# Minibinder substitutions against a Bacteroidota iron-sulfur cluster repair di-iron protein

Target sequence: MNNTFEDLPVGEIVANNPKAAEVFIRLNVDFCCGGKRSFIEVCQKQGVDPHEVWGEIEKISQGSKPSLDFKNFEVDFLIDYITNVHHAYLYKNLPEIKAFVDKVWHKHGEKYLYLDELSALYTELENDLLAHLPNEETILFPYTKTLLTAVKTNQSIDIPFFGTVLNPIRLMYQEHERAGEIVHRIREITNNYTPAADACNSHRVMLLKLSELDADLIQHIHIENNILFPKIEALEAVLKERV

Starting minibinder, the first template: SRRERFVRRRRESSSDEPTDEETAYRVEVLIKFTAKIFKAMGGEDVEDLREMLEKFLKFAPTTAKLKFSPAVEKDAEEDAEEALEEFEEEMRAQ

Computed backbone of the complex, before any changes:
Amino acid sequence: MNNTFEDLPVGEIVANNPKAAEVFIRLNVDFCCGGKRSFIEVCQKQGVDPHEVWGEIEKISQGSKPSLDFKNFEVDFLIDYITNVHHAYLYKNLPEIKAFVDKVWHKHGEKYLYLDELSALYTELENDLLAHLPNEETILFPYTKTLLTAVKTNQSIDIPFFGTVLNPIRLMYQEHERAGEIVHRIREITNNYTPAADACNSHRVMLLKLSELDADLIQHIHIENNILFPKIEALEAVLKERV
Amino acid sequence: SRRERFVRRRRESSSDEPTDEETAYRVEVLIKFTAKIFKAMGGEDVEDLREMLEKFLKFAPTTAKLKFSPAVEKDAEEDAEEALEEFEEEMRAQ
């Protein structure tokens, strides 16, 4: 095959064509944490024909609905978008979802055995995210804005206490990977957030809110892993070359 | 709500400053993250971690724009010592 799309990282495909995410989600392809894997690699692993999948991506991309072009945003705007949309969403919804998980587990845990594991998984996810977000907001994002200003004004910066941005970014990738593993397990044990026919309203609301959290995290992690973090690394590299 | 709190923070109003409790939580999380960075860099010497944590705490008001009241500063110092003790125990267990 002489088609260059087979070698493209799936995260880059989604970064350049956001509607491709809908196809990858349906195929259970991890483009947010596993975004560096090539298109042909993920298609082979899923047992699907890469030419058929690429055709689906091209077809859905011809839709008239606009999508945000995150790849072309400056890093300071990306940071503000992530903070005000995705971080704000998590700060508001994580405790609300925790309350539903606890309530449903308390009332129905003996009837629906998956609720024991769900409660443990959700508690870990919430704790991990509530620690993760401040680290980004207080260390990584302010440093990135400093890098952008220094590049734009041709100024040097002091060496940060962590040495290079690659160190905190490596940890951020790892934390995203763990969060993705937890979300994947939640998706499995809830049968893709499908309520039992006899589930009460609170149980149905819990599953709906978990599905919304799943979707938000996929987009959130994608923007950071495949768009923001590479841009941050590039900014720091520019300043290192000036030395 | 948390969304409302973060929107107020971006208004750059001094009247919307985080509480000492919120600041202490953020500092605790950052100290633990700093220790994780040190381990990820291959650090094994507890005194090197101490220097890294001291450097972070010296610059946190400026770099991270955190306001340290005396209560927050005391909590931060205690959190740093706890992180050092936990690191040392982990190294001995390996």

All structures and effects described here came from computational prediction, and none was checked by experiment.

## L30→Y

Binder L30, in helix 2, packed against target N135, T138 and I139. Replacing it with tyrosine was predicted to be harmful. The variant could not be placed on the target with confidence, possibly because a rigid aromatic ring needed more room than this stretch of target helix allowed.

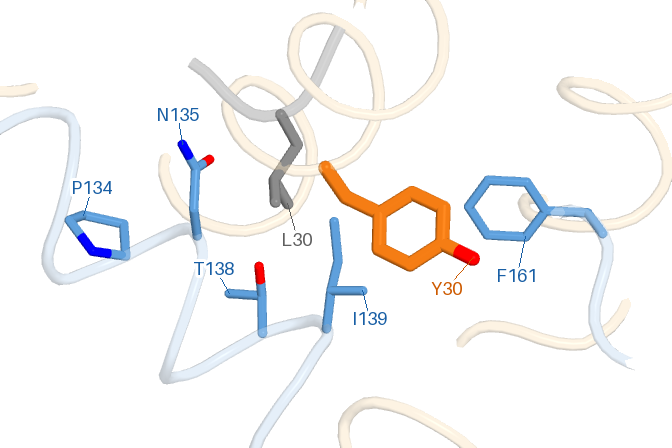
L30→Y near target N135, T138 and I139, with the old side chain in gray, the new one in orange and target residues in blue. Dashes in these pictures mark polar contacts in a single prediction; only those that persist from model to model count as bonds in the text.

## R2→H + R3→V + K55→S

Binder R2 and R3, in helix 1, had no consistent target contacts, and K55, in helix 3, only grazed target F161. Together the substitutions were predicted to be harmful, and no reliable binding mode emerged. All three removed positive charge, but the sparse original contacts did not explain the loss.

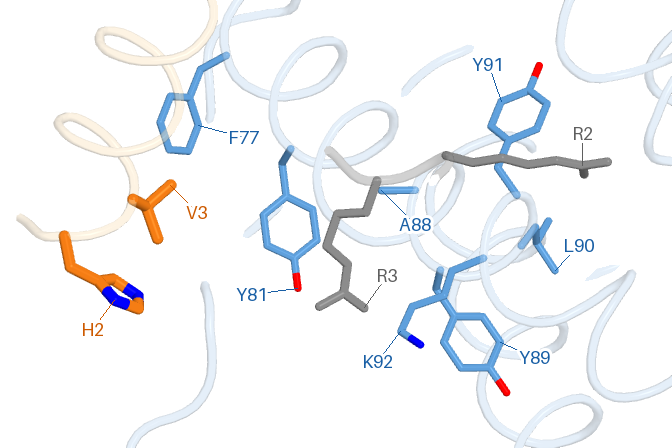
R2→H and R3→V overlaid on the template's pose, near target F77, Y81, Y91 and K92.

## R3→D + R26→Y + T63→L

Binder R26, in helix 2, formed a salt bridge with target E137. R3 had no lasting contact, and T63, in helix 3, brushed target P142. The combination was predicted to be very harmful, leaving the binder's position uncertain. Tyrosine cannot supply the charge that paired with E137, a plausible cause, although the other substitutions may have contributed.

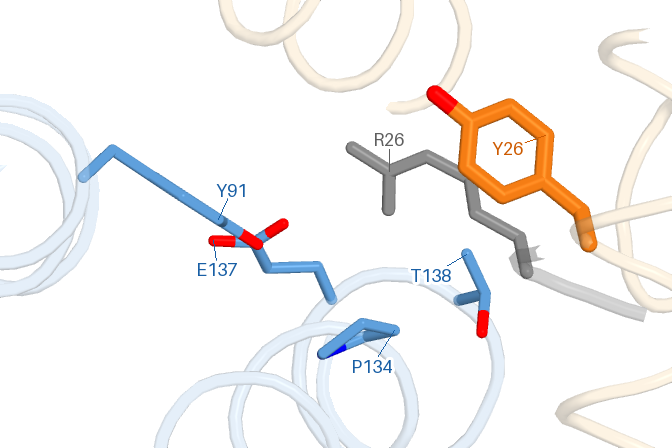
R26→Y near target P134, E137 and T138.

## R2→F + K55→R + F56→L

Binder R2 had no regular partner, K55 lay at the edge of target F161, and F56, in helix 3, packed against that same ring. This set was predicted to be harmless, though no improvement, and was not kept. F2 reached target Y81, and both R55 and L56 packed against F161, while binder L66 lost its contact with target T138. The gains and losses may have cancelled.

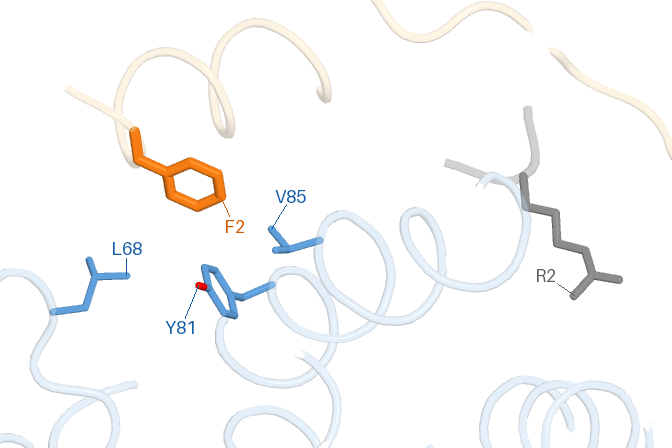
R2→F near target L68, Y81 and V85, with the template overlaid on the variant's pose.

## F59→Y

Binder F59, in helix 3, made no persistent contact with the target. Tyrosine here was predicted to be helpful, and the variant became the template. Y59 packed against target F161, joining binder T34, M52 and F56 around this loop residue. Fuller coverage of the hydrophobic ring probably accounted for the gain, though it was unclear why phenylalanine had not made the same contact.

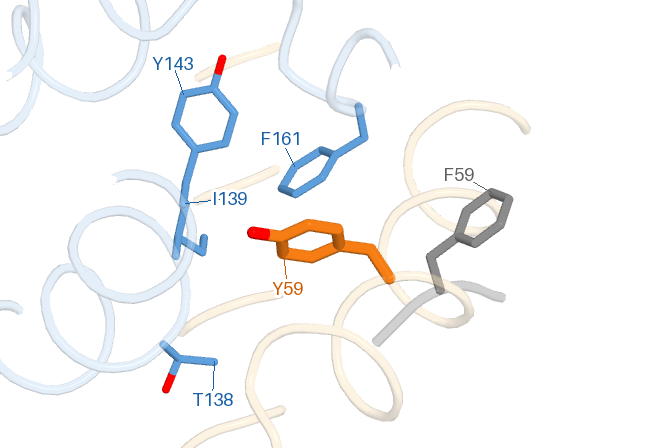
F59→Y near target T138, I139, Y143 and F161.

## M41→G

In the new template, binder M41, in helix 2, rested against target F162 and N167. Glycine was predicted to be very harmful, and the complex had no dependable arrangement. Removing the side chain would uncover F162, and the flexibility of glycine could also have loosened the helix.

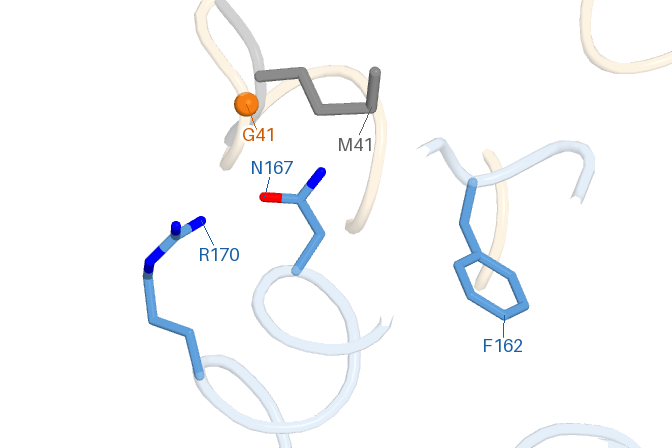
M41→G near target F162, N167 and R170.

## R10→M + V29→I + D48→E

Binder R10, in helix 1, packed against target Y91, and V29, in helix 2, against target A131. D48, in helix 3, had no stable target contact. The three substitutions together were predicted to be very harmful. Yet M10 still met Y91, I29 touched target P134 as well as A131, and E48 remained without a partner. The larger isoleucine might have crowded a close fit, but the contacts offered no clear explanation.

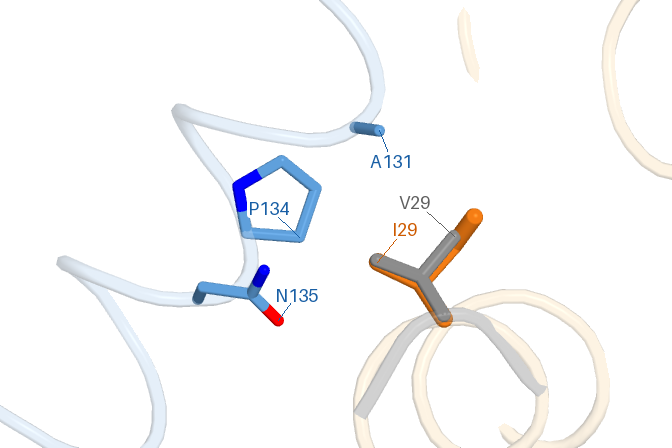
V29→I near target A131, P134 and N135.

## K55→R

Binder K55 made only glancing contact with target F161. On its own, arginine was predicted to be very harmful, with no convincing placement of the binder. The same substitution had been tolerated alongside R2→F and F56→L, before Y59 was introduced. Its effect therefore seemed to depend on the surrounding residues, perhaps on how much room they left around F161.

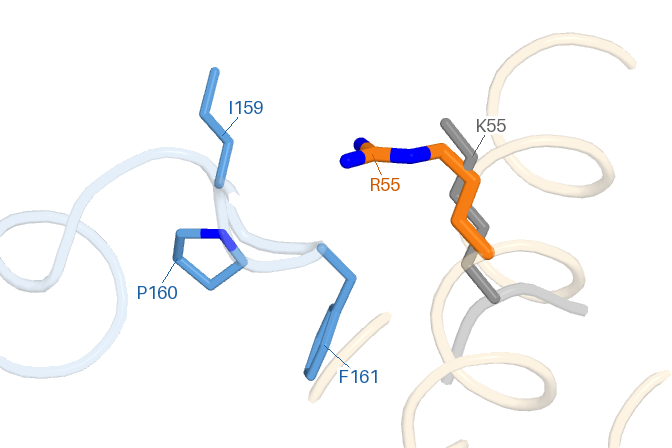
K55→R near target I159, P160 and F161.

## A40→L

Binder A40, in helix 2, lightly touched target R170 and L171. Leucine was predicted to be harmful, even though it packed against both residues and also reached target N167. The added contacts did not account for this result. One possibility was that the bulkier side chain sat poorly beside the polar N167 and charged R170.

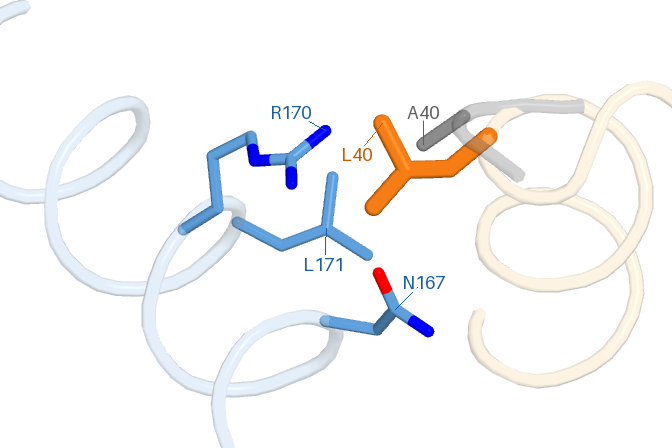
A40→L near target N167, R170 and L171.

## I37→V + M52→F + F56→Y

Binder I37, in helix 2, packed against target F162, P168 and L171. In helix 3, M52 contacted target F161 and F162, and F56 contacted F161. Changing all three was predicted to be very harmful, and the binder found no well-defined position. Shrinking one side chain while enlarging two others may have spoiled the fit around the target's phenylalanines, but no single substitution could be blamed.

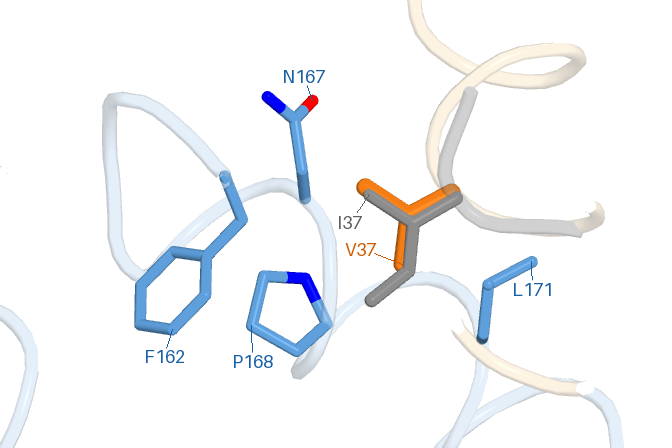
I37→V near target F162, N167, P168 and L171.

## F33→E

Binder F33, in helix 2, lay against target N135, I139, P168, L171 and M172. The prediction for glutamate was that it would be very harmful, and no credible complex was obtained. This largely nonpolar surface suited an aromatic ring. Glutamate would cover less of it and would probably have to bury a charge without a compensating partner.

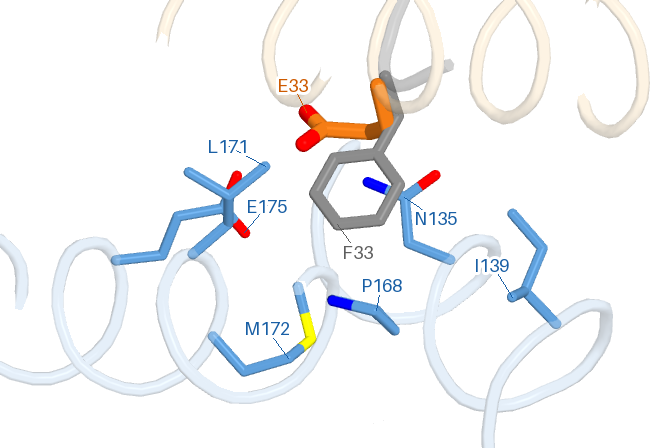
F33→E overlaid on the template's pose, near target N135, I139, P168, L171 and M172.

## V29→S

Binder V29 packed against target A131. Serine was predicted to be harmful. S29 formed hydrogen bonds to the backbone of A131 and to target N135, and binder Y59 gained one to the backbone of target I139. These bonds apparently did not make up for the lost nonpolar packing, perhaps because polar groups must give up bonds to water on entering an interface.

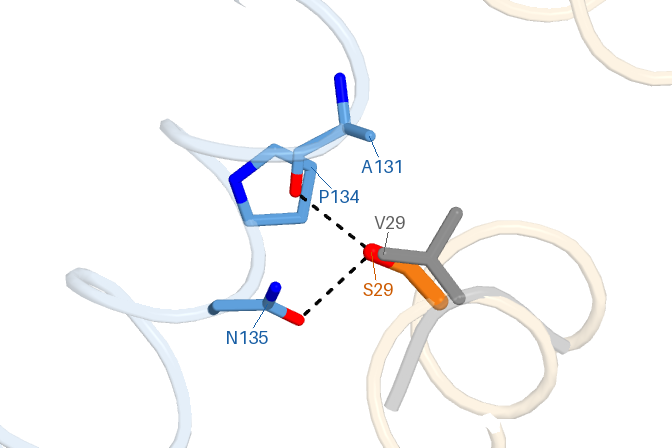
V29→S near target A131, P134 and N135.

## R26→A + A40→K + M41→F

Besides its salt bridge with target E137, binder R26 now packed against target P134 and hydrogen-bonded to target T138. Binder A40 skimmed target R170 and L171, while M41 lay on target F162 and N167. This variant was predicted to be very harmful and had no trustworthy binding mode. Alanine could not reproduce the arginine's interactions, lysine brought positive charge near R170, and phenylalanine was less adaptable than methionine. Any of these could have mattered.

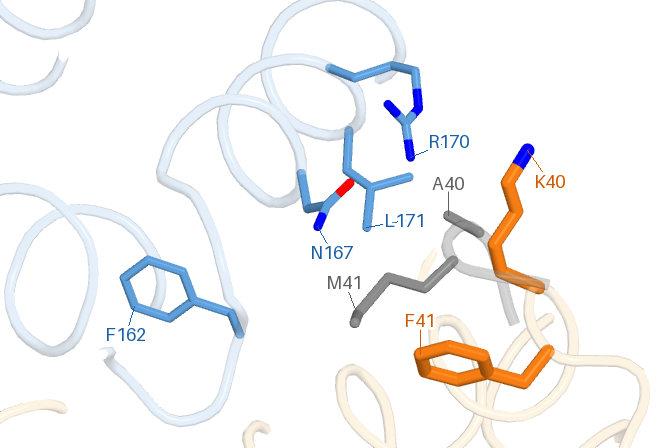
A40→K and M41→F overlaid on the template's pose, near target F162, N167, R170 and L171.

## R10→K + L30→I + I37→E

Binder R10 contacted target Y91, L30 lay against target N135, T138 and I139, and I37 sat among target F162, P168 and L171. Their joint replacement was predicted to be very harmful, and the binder's placement became unreliable. Glutamate at 37 was the likeliest cause, since it put a charge on a hydrophobic patch, but it was never tried alone.

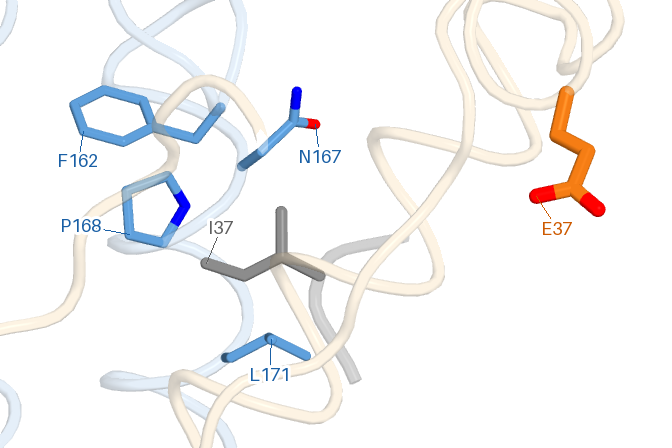
I37→E overlaid on the template's pose, near target F162, N167, P168 and L171.

## R3→K + R10→M + L30→G

In this template, binder R3 hydrogen-bonded to target N127, R10 packed against target Y91, and L30 against target N135, T138 and I139. The combination was predicted to be very helpful and became the new template.

K3 kept the bond to N127 and added packing against target L130, while M10 stayed on Y91. The binder backbone at both G30 and V29 hydrogen-bonded to N135. Elsewhere, binder R11 gained a salt bridge with target E96, and K55 settled against target F161. Removing the leucine side chain may have let helix 2 approach more closely, which would fit the poor results of variants carrying tyrosine or isoleucine there. Still, none of the three substitutions was isolated, and R10→M had also appeared in a very harmful combination.

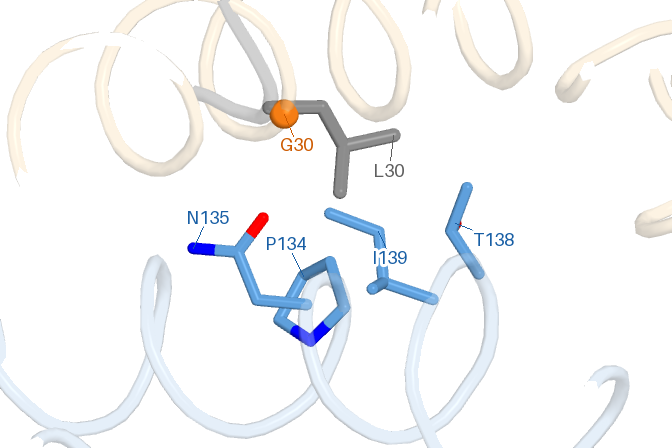
L30→G near target P134, N135, T138 and I139.

## Y59→M

Binder Y59 now packed against target I139 and F161 and hydrogen-bonded to the target backbone at I139 and Y143. Methionine was predicted to be harmless but brought no gain, so tyrosine was retained. M59 preserved the packing without the hydrogen bonds. In this template, reaching the hydrophobic surface seemed to matter more than having a hydroxyl group.

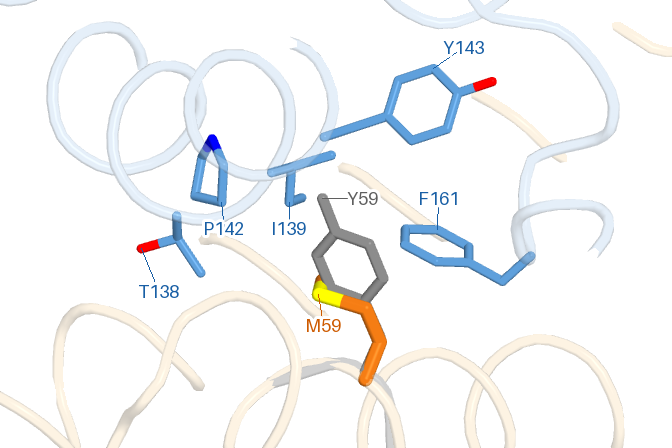
Y59→M near target I139, P142, Y143 and F161.

## The final design

The best design carried R3→K + R10→M + L30→G + F59→Y. It was predicted to be a large improvement on the starting minibinder, and its interface was modelled with confidence.

Final sequence: SRKERFVRRMRESSSDEPTDEETAYRVEVGIKFTAKIFKAMGGEDVEDLREMLEKFLKYAPTTAKLKFSPAVEKDAEEDAEEALEEFEEEMRAQ

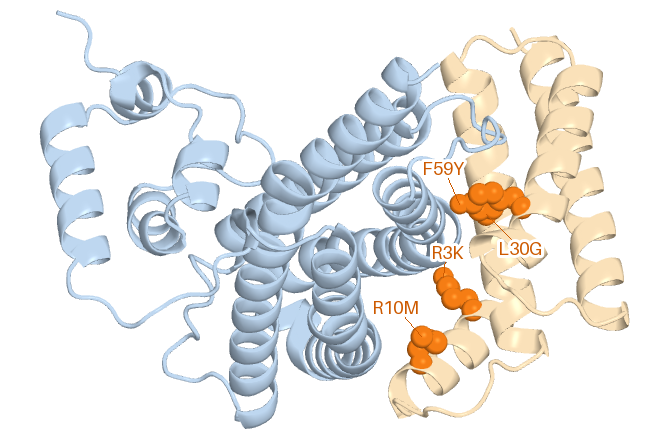
The whole final complex, with the target in pale blue, the binder in pale orange and the side chains that differ from the start as orange spheres.

## What the predictions favored against this target

The predictions favored a hydrophobic center on binder helix 2: aromatic F33 against target I139, P168, L171 and M172, aliphatic I37 against target F162, P168 and L171, and flexible M41 beside target N167. Helix 3 completed the cover of target F161 and F162 with M52, K55, F56 and Y59. Either tyrosine or methionine served at binder position 59.

Near target A131 and N135, the preferred binder residues were compact: valine at 29 and, within the best combination, glycine at 30, with their backbone bonding to N135. Helix 1 supplied nonpolar packing against target Y91, P95 and L130 through F6, V7 and M10. The polar links included binder R26 to target E137, R11 to target E96 and K3 to target N127. Both variants that replaced R26 fared very poorly, although each had other substitutions.

The predictions argued against negative charge at binder position 33 and probably 37, glycine at 41, serine at 29, added bulk at 30 or 40, and arginine at 55 alongside F56 and Y59. Extra contacts alone did not make a better design, since A40→L and V29→S both added interactions and were still predicted to be harmful.